# Shaping a minibinder against an N-acetyltransferase domain

Our target is an N-acetyltransferase domain-containing protein from Bacteroidota: MVEIIKANIYDHTILTEITKKSKAYWGYSNEQMEEWSDLLTIKEEYIKNNEIYKLLIDNSTVAYYSFFSINENTVKLDNLFVLPDEIGKGYGKLLMNDFIFIVKKNKTKRIILDADPNAQKFYESFGFSNIGQVETSIKDRFLPIMELKI

We start from this 71-residue minibinder: MRTIDVDEVKSIRVIPPSQESPPQYFVELNNGDFVLVKAGKREITNFLYRSDVELSPELDAEVLKFAAENQ

Structure prediction before any mutation:
């Protein structure tokens, strides 16, 4: 059974697990993962301040996305993660289609995000365009800033 | 080079830090465009999807003031 449902404050542990495992999949050092540990931890306060939807396969959470409103016209897609063992099954696409549907229903005009460079083509396939870049805490590492007008 | 002045600004909103991304400021313009700004302790570092834009000194000061108020 495939379900996408709204996360609640009790999901902070599983969301943290998905976030850290997905990020570590890209081969970052243990030192780098330790430096990011707090930023990769999904706290109850984060769940209160963000719209979060989890993907369940047979009652197991395998992926999620989160967003928040910047203003009445613009939302930021903040996180989109799939457990490494579940990558390549189309779950990222399912989450993106769900996200776009929800924010269109709410009359959002614009979506922005900061993309992992490895995910830029994924977002482009939904019509996102690269509009700039942001420098990370890692010297010479930049994330594409992407925009979709809806 | 186009200079954005304070009177063109509709609103300034904070985008909180996320994973690798530092805090950013979303400067919405009256015409519906926007500028994303990374502000440091004593400086503004612009990162725009349009590289030919800058903030006036007055707008730089407003963004820094907003940043200080929202820490």
């Amino acid at each position: 059974m495939v379900e996408i449902i709204k996360a609640n404050i009790y999901d902070h542990t599983i969301l943290t697990e998905i976030t850290k495992k997905s990020k570590a999949y890209w081969g970052y050092s243990n030192e780098q993962m330790e430096e990011w540990s707090d930023l990769l931890t999904i706290k109850e306060e984060y769940i209160k301040n963000n719209e979060i939807y989890k993907l369940l396969i047979d009652n197991s959470t395998v992926a999620y996305y989160s967003f928040f409103s910047i203003n009445e016209n613009t939302v930021k897609l903040d996180n989109l993660f799939v457990l490494p063992d579940e990558i390549g099954k189309g779950y990222g696409k399912l989450l993106m289609n769900d996200f776009i549907f929800i924010v269109k229903k709410n009359k959002t005009k614009r979506i922005i995000l900061d993309a992992d460079p490895n995910a830029q083509k994924f977002y482009e396939s939904f019509g996102f365009s690269n509009i700039g870049q942001v420098e990370t805490s890692i010297k010479d590492r930049f994330l594409p800033i992407m925009e979709l007008k809806i | 080079m186009r200079t954005i002045d304070v009177d063109e600004v509709k609103s300034i909103r904070v985008i909180p830090p996320s994973q690798e991304s530092p805090p950013q400021y979303f400067v919405e313009l009256n015409n519906g465009d926007f500028v994303l700004v990374k502000a440091g302790k004593r400086e503004i570092t612009n990162f725009l999807y349009r590289s030919d834009v800058e903030l006036s000194p007055e707008l730089d000061a407003e963004v820094l003031k907003f940043a200080a108020e929202n820490q």

Let's look at the site. The target's strands offer hydrophobic side chains, including Ile70, Ile112 and Val134, and the binder lays its sheet against them. A binder loop, Pro16 to Pro22, reaches past target Asp78 and Asp114 toward helical residues Lys23, Trp36 and Leu40. Every structure and outcome here is predicted, and none has been checked by experiment.

## Round 1: K10A/F26E/R50D

The K10A/F26E/R50D variant is expected to bind far more weakly than the starting design. It cannot be placed reliably, so we reason from the old contacts. Binder Lys10 forms a salt bridge with target Glu72, and binder Phe26 covers target Ile70, Thr74 and Ile112. Removing that bridge and putting a charge on a greasy patch could both hurt.

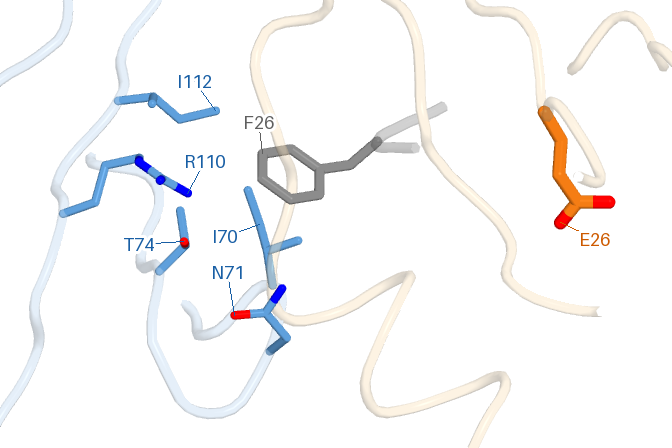
F26E, laid onto the earlier pose near target Ile70, Thr74 and Ile112, with the old side chain gray, the new one orange and target residues blue. Only one of the repeated predictions is pictured each time, with dashes for its possible hydrogen bonds; the description keeps to bonds found in a majority of the models.

## Round 2: P22L/E28T

P22L/E28T on the target: predicted impairment. In the binder's loop, Pro22 rests on target Val134, whereas leucine shifts to target Glu135 and Thr136. Binder Thr28 keeps the hydrogen bond to target Asn71, but binder Gly32 loses its backbone bond to target Arg110. These mixed changes offer no clear cause.

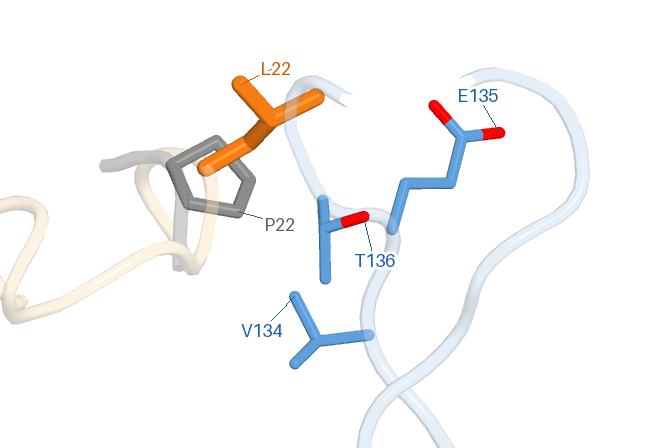
P22L beside target Val134, Glu135 and Thr136.

## Round 3: F34L/K38F/F47L

With the starting design as the baseline, F34L/K38F/F47L lowers predicted affinity. Binder strand residue 34 trades packing against target Arg110 and Ile131 for Ile70, Asn71 and Thr74, while its backbone bonds to Arg110. Binder Leu47 loses target Val134, and binder Phe38 finds no lasting partner. The sheet may simply sit less well.

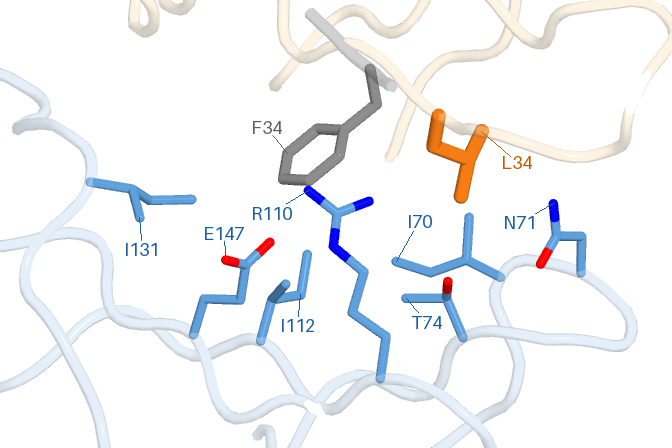
F34L among target Ile70, Thr74, Arg110 and Ile131.

## Round 4: E20L/F26L/L48K

We expect E20L/F26L/L48K to bind much more weakly than the best design so far, and no dependable complex emerges. Consider what binder Glu20 does: it pairs with target Lys23 and Arg141 while lying against Trp36. Leucine cannot make those salt bridges, though shrinking binder Phe26 may also contribute.

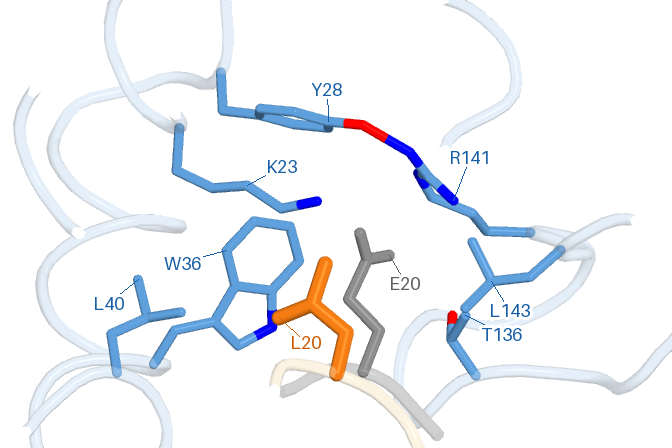
E20L near target Lys23, Trp36 and Arg141.

## Round 5: P16S/E20D/E28D

P16S/E20D/E28D on the target: severe predicted impairment, with the binder's position unresolved. Binder Pro16 normally leans on target Phe68, and serine may loosen the loop. Both aspartates keep their charge but are a carbon shorter, so they might fall short of target Lys23 and Asn71.

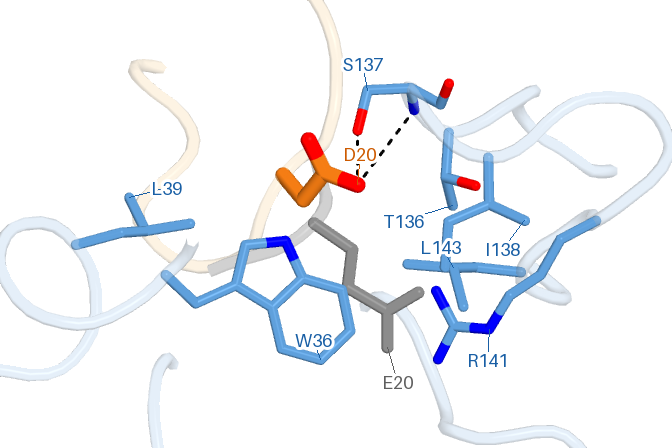
E20D near target Trp36, Thr136 and Arg141.

## Round 6: Q19S/S21F/Y49L

Against the best design so far, Q19S/S21F/Y49L sharply lowers computed affinity and leaves no trustworthy arrangement. In the starting loop, Gln19 touches target Leu40 and Phe81 and bonds to Asn79, while binder Ser21 bonds to target Asp114. Serine may be too short for the first job, and phenylalanine cannot do the second.

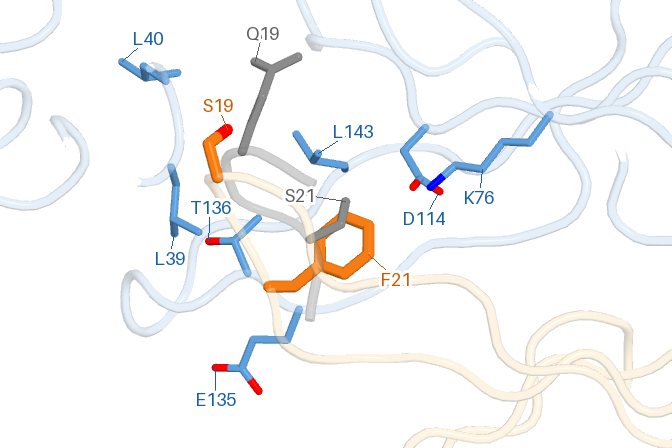
Q19S/S21F with target Leu40, Lys76 and Asp114.

## Round 7: K10L/Q19E/L36F

The K10L/Q19E/L36F variant is predicted to bind far more weakly than the best design so far. Its placement is uncertain, but there are several suspects. Binder position 10 loses the charge that pairs with target Glu72, position 19 brings an acid near target Asp78, and position 36 adds bulk against target Ile145.

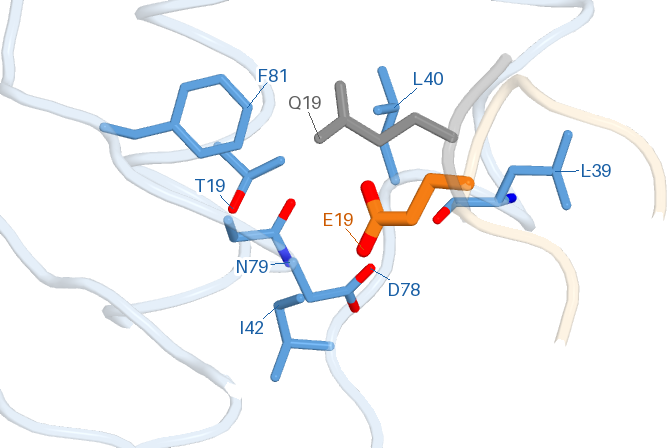
Q19E near target Leu40, Asp78, Asn79 and Phe81.

## Round 8: K10R/F47L

K10R/F47L on the target: a large predicted impairment, without a credible bound structure. Arginine keeps the positive charge facing target Glu72, and leucine keeps a hydrophobic group where binder Phe47 meets target Val134. The old contacts do not explain so large a loss.

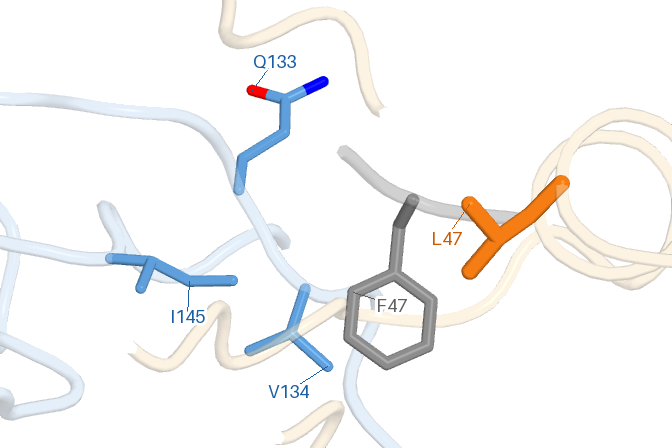
F47L, laid onto the earlier pose, with target Gln133, Val134 and Ile145.

## Round 9: E20D/F26L

With the best design so far as the baseline, E20D/F26L greatly lowers modelled affinity, and the binder finds no convincing seat. Shorter side chains plausibly weaken both the pairing with target Lys23 and the cover over target Ile70 and Ile112. We have seen each mutation in another steep loss, but never alone.

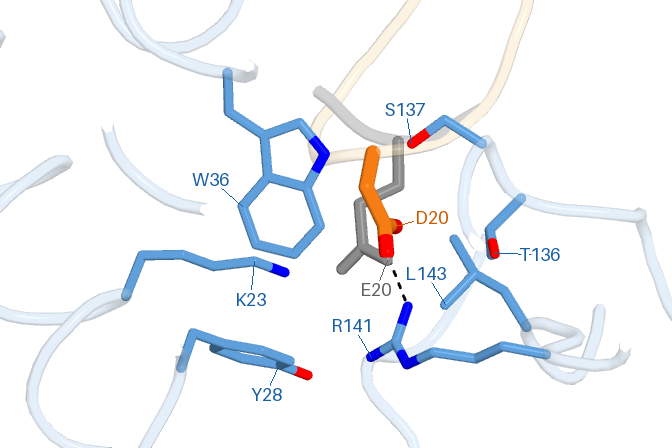
E20D with target Lys23, Trp36 and Arg141.

## Round 10: R13N/F26D/F47Y

The R13N/F26D/F47Y variant is expected to bind more weakly than the best design so far. Binder Asn13 still touches target Ile70, but binder Tyr47 leaves target Val134. Binder Asp26 gives up the hydrophobic patch for a salt bridge with target Arg110, which apparently does not repay the combined losses.

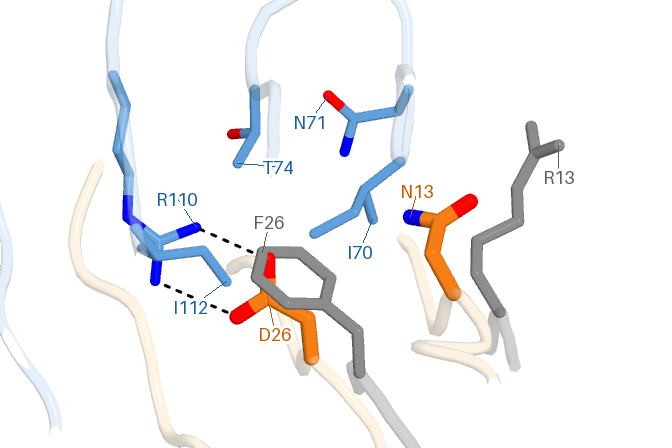
R13N/F26D beside target Ile70, Arg110 and Ile112.

## Round 11: P22V/E28K/R50K

P22V/E28K/R50K on the target: major predicted impairment, with no reliable geometry to inspect. Replacing binder Pro22 may relax the loop over target Val134, while binder Lys28 reverses a charge beside target Asn71. Binder Arg50 has no regular partner to lose.

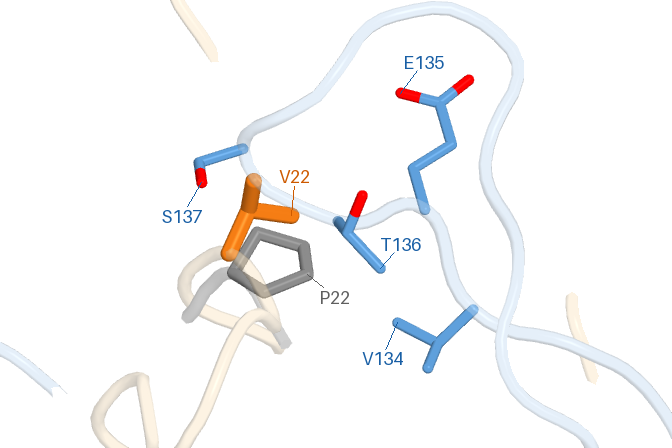
P22V beside target Val134, Glu135 and Thr136.

## Round 12: Q19L/P22K

Relative to the best design so far, Q19L/P22K lowers predicted affinity. Binder Leu19 nestles against target Leu39, Leu40 and Phe81, but gives up the hydrogen bond to Asn79. Binder Lys22 leaves target Val134, and binder Ser18 releases target Asp78. Extra grease seems a poor exchange for these attachments.

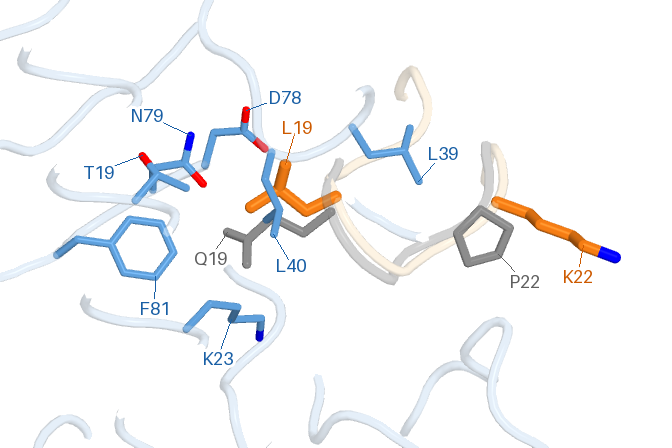
Q19L/P22K with target Leu39, Leu40, Asn79 and Phe81.

## Round 13: Q24M/F34H

We expect weaker binding from Q24M/F34H than from the best design so far, still our starting sequence. On the binder's strand, Met24 reaches target Val134 and Ile145 but drops glutamine's hydrogen bond to Asp114. Binder His34 keeps target Arg110 and loses Ile131. Either loss could matter, as could the broken bond between binder Ser18 and target Asp78.

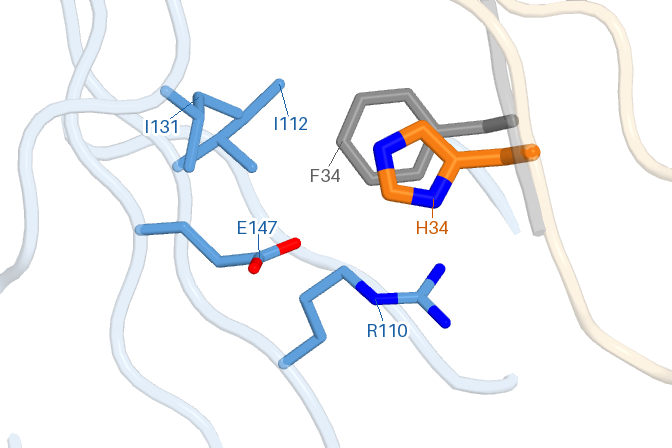
F34H near target Arg110 and Ile131.

## Round 14: S18N/S21V/F47L

S18N/S21V/F47L on the target: predicted improvement. Where binder Ser18 bonds only to target Asp78, the longer asparagine also engages that residue's backbone and Asn79. Binder Val21 exchanges a bond to target Asp114 for hydrophobic contact with Val134, and binder Glu20 gains a backbone bond with target Ser137.

Binder Leu47 loses its hold on target Val134, so a better-fitting loop at positions 18 to 21 is the likely explanation, although no mutation is isolated. We carry all three forward.

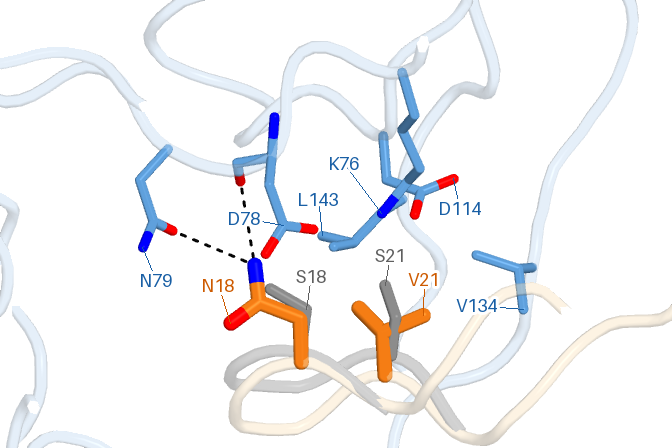
S18N/S21V with target Asp78, Asn79, Asp114 and Val134.

## Round 15: Q24R/Y49D

With the round 14 design as the baseline, Q24R/Y49D greatly raises predicted affinity. Binder Arg24 turns the hydrogen bond with target Asp114 into a salt bridge and lies along Val134, despite the nearby positive charge of target Lys76.

Binder Asp49 keeps tyrosine's contact with target Ile131 and adds a backbone-to-backbone bond, while binder Leu47 makes one with target Gln133. This second loop seems to fasten along the target's strand. We cannot divide the credit, and both mutations stay.

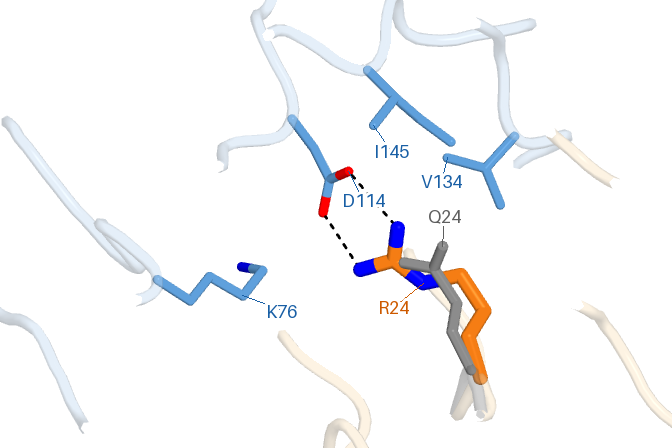
Q24R among target Lys76, Asp114 and Val134.

## Round 16: S11E/L47Y/D49Y

The S11E/L47Y/D49Y variant is predicted to bind more weakly than the round 15 design. Binder Glu11 gains a hydrogen bond to target Asn71, and both tyrosines keep the backbone bonds while spreading along the target's strand. Binder position 47 does lose target Ile145, but the contacts do not clearly explain the decline.

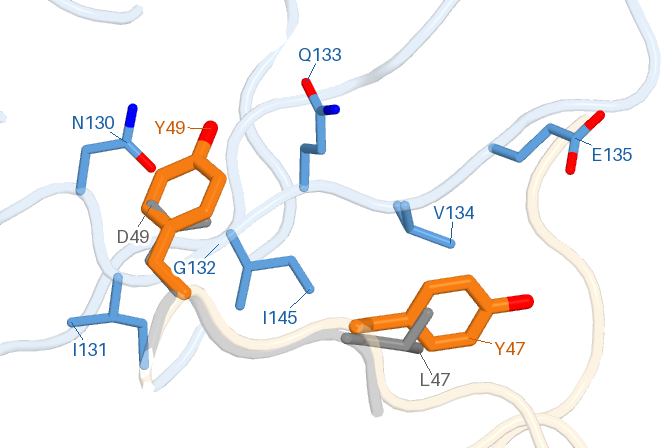
L47Y/D49Y along target Ile131, Gln133, Val134 and Ile145.

## What this target wants

The best design overall comes from round 15. It carries S18N/S21V/Q24R/F47L/Y49D and is predicted to bind far better than the start, with a confidently modelled interface.

Here is its sequence: MRTIDVDEVKSIRVIPPNQEVPPRYFVELNNGDFVLVKAGKREITNLLDRSDVELSPELDAEVLKFAAENQ

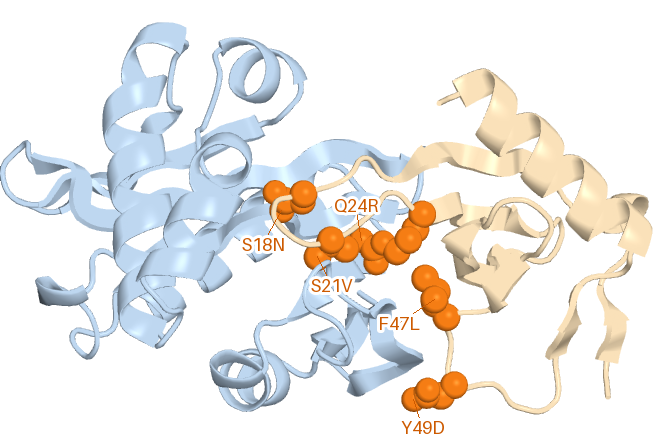
The final complex, with the target pale blue, the binder pale orange and side chains that differ from the start as orange spheres.

So what do the predictions favor? On the binder's sheet, they favor hydrophobic cover: Ile15 and Phe26 over target Ile70, Phe34 against target Arg110, and Leu36 on target Ile145. Alongside it, they favor matched charges, with binder Arg24 facing target Asp114 and binder Lys10 facing target Glu72.

In the binder's first loop, they favor amides at 18 and 19 for target Asp78 and Asn79, glutamate at 20 for target Lys23, and compact Val21 and Pro22 for target Val134. In the second, they favor binder Leu47 and Asp49 over tyrosines, with the backbone bonded to the target's strand.

Because mutations always come in groups here, the cautions are tentative. The predictions argue against shortening binder Glu20, shrinking or charging Phe26, and replacing Lys10, Gln19 or Pro22. They also warn us that a conservative swap can be costly, and that added contacts need not make a better design.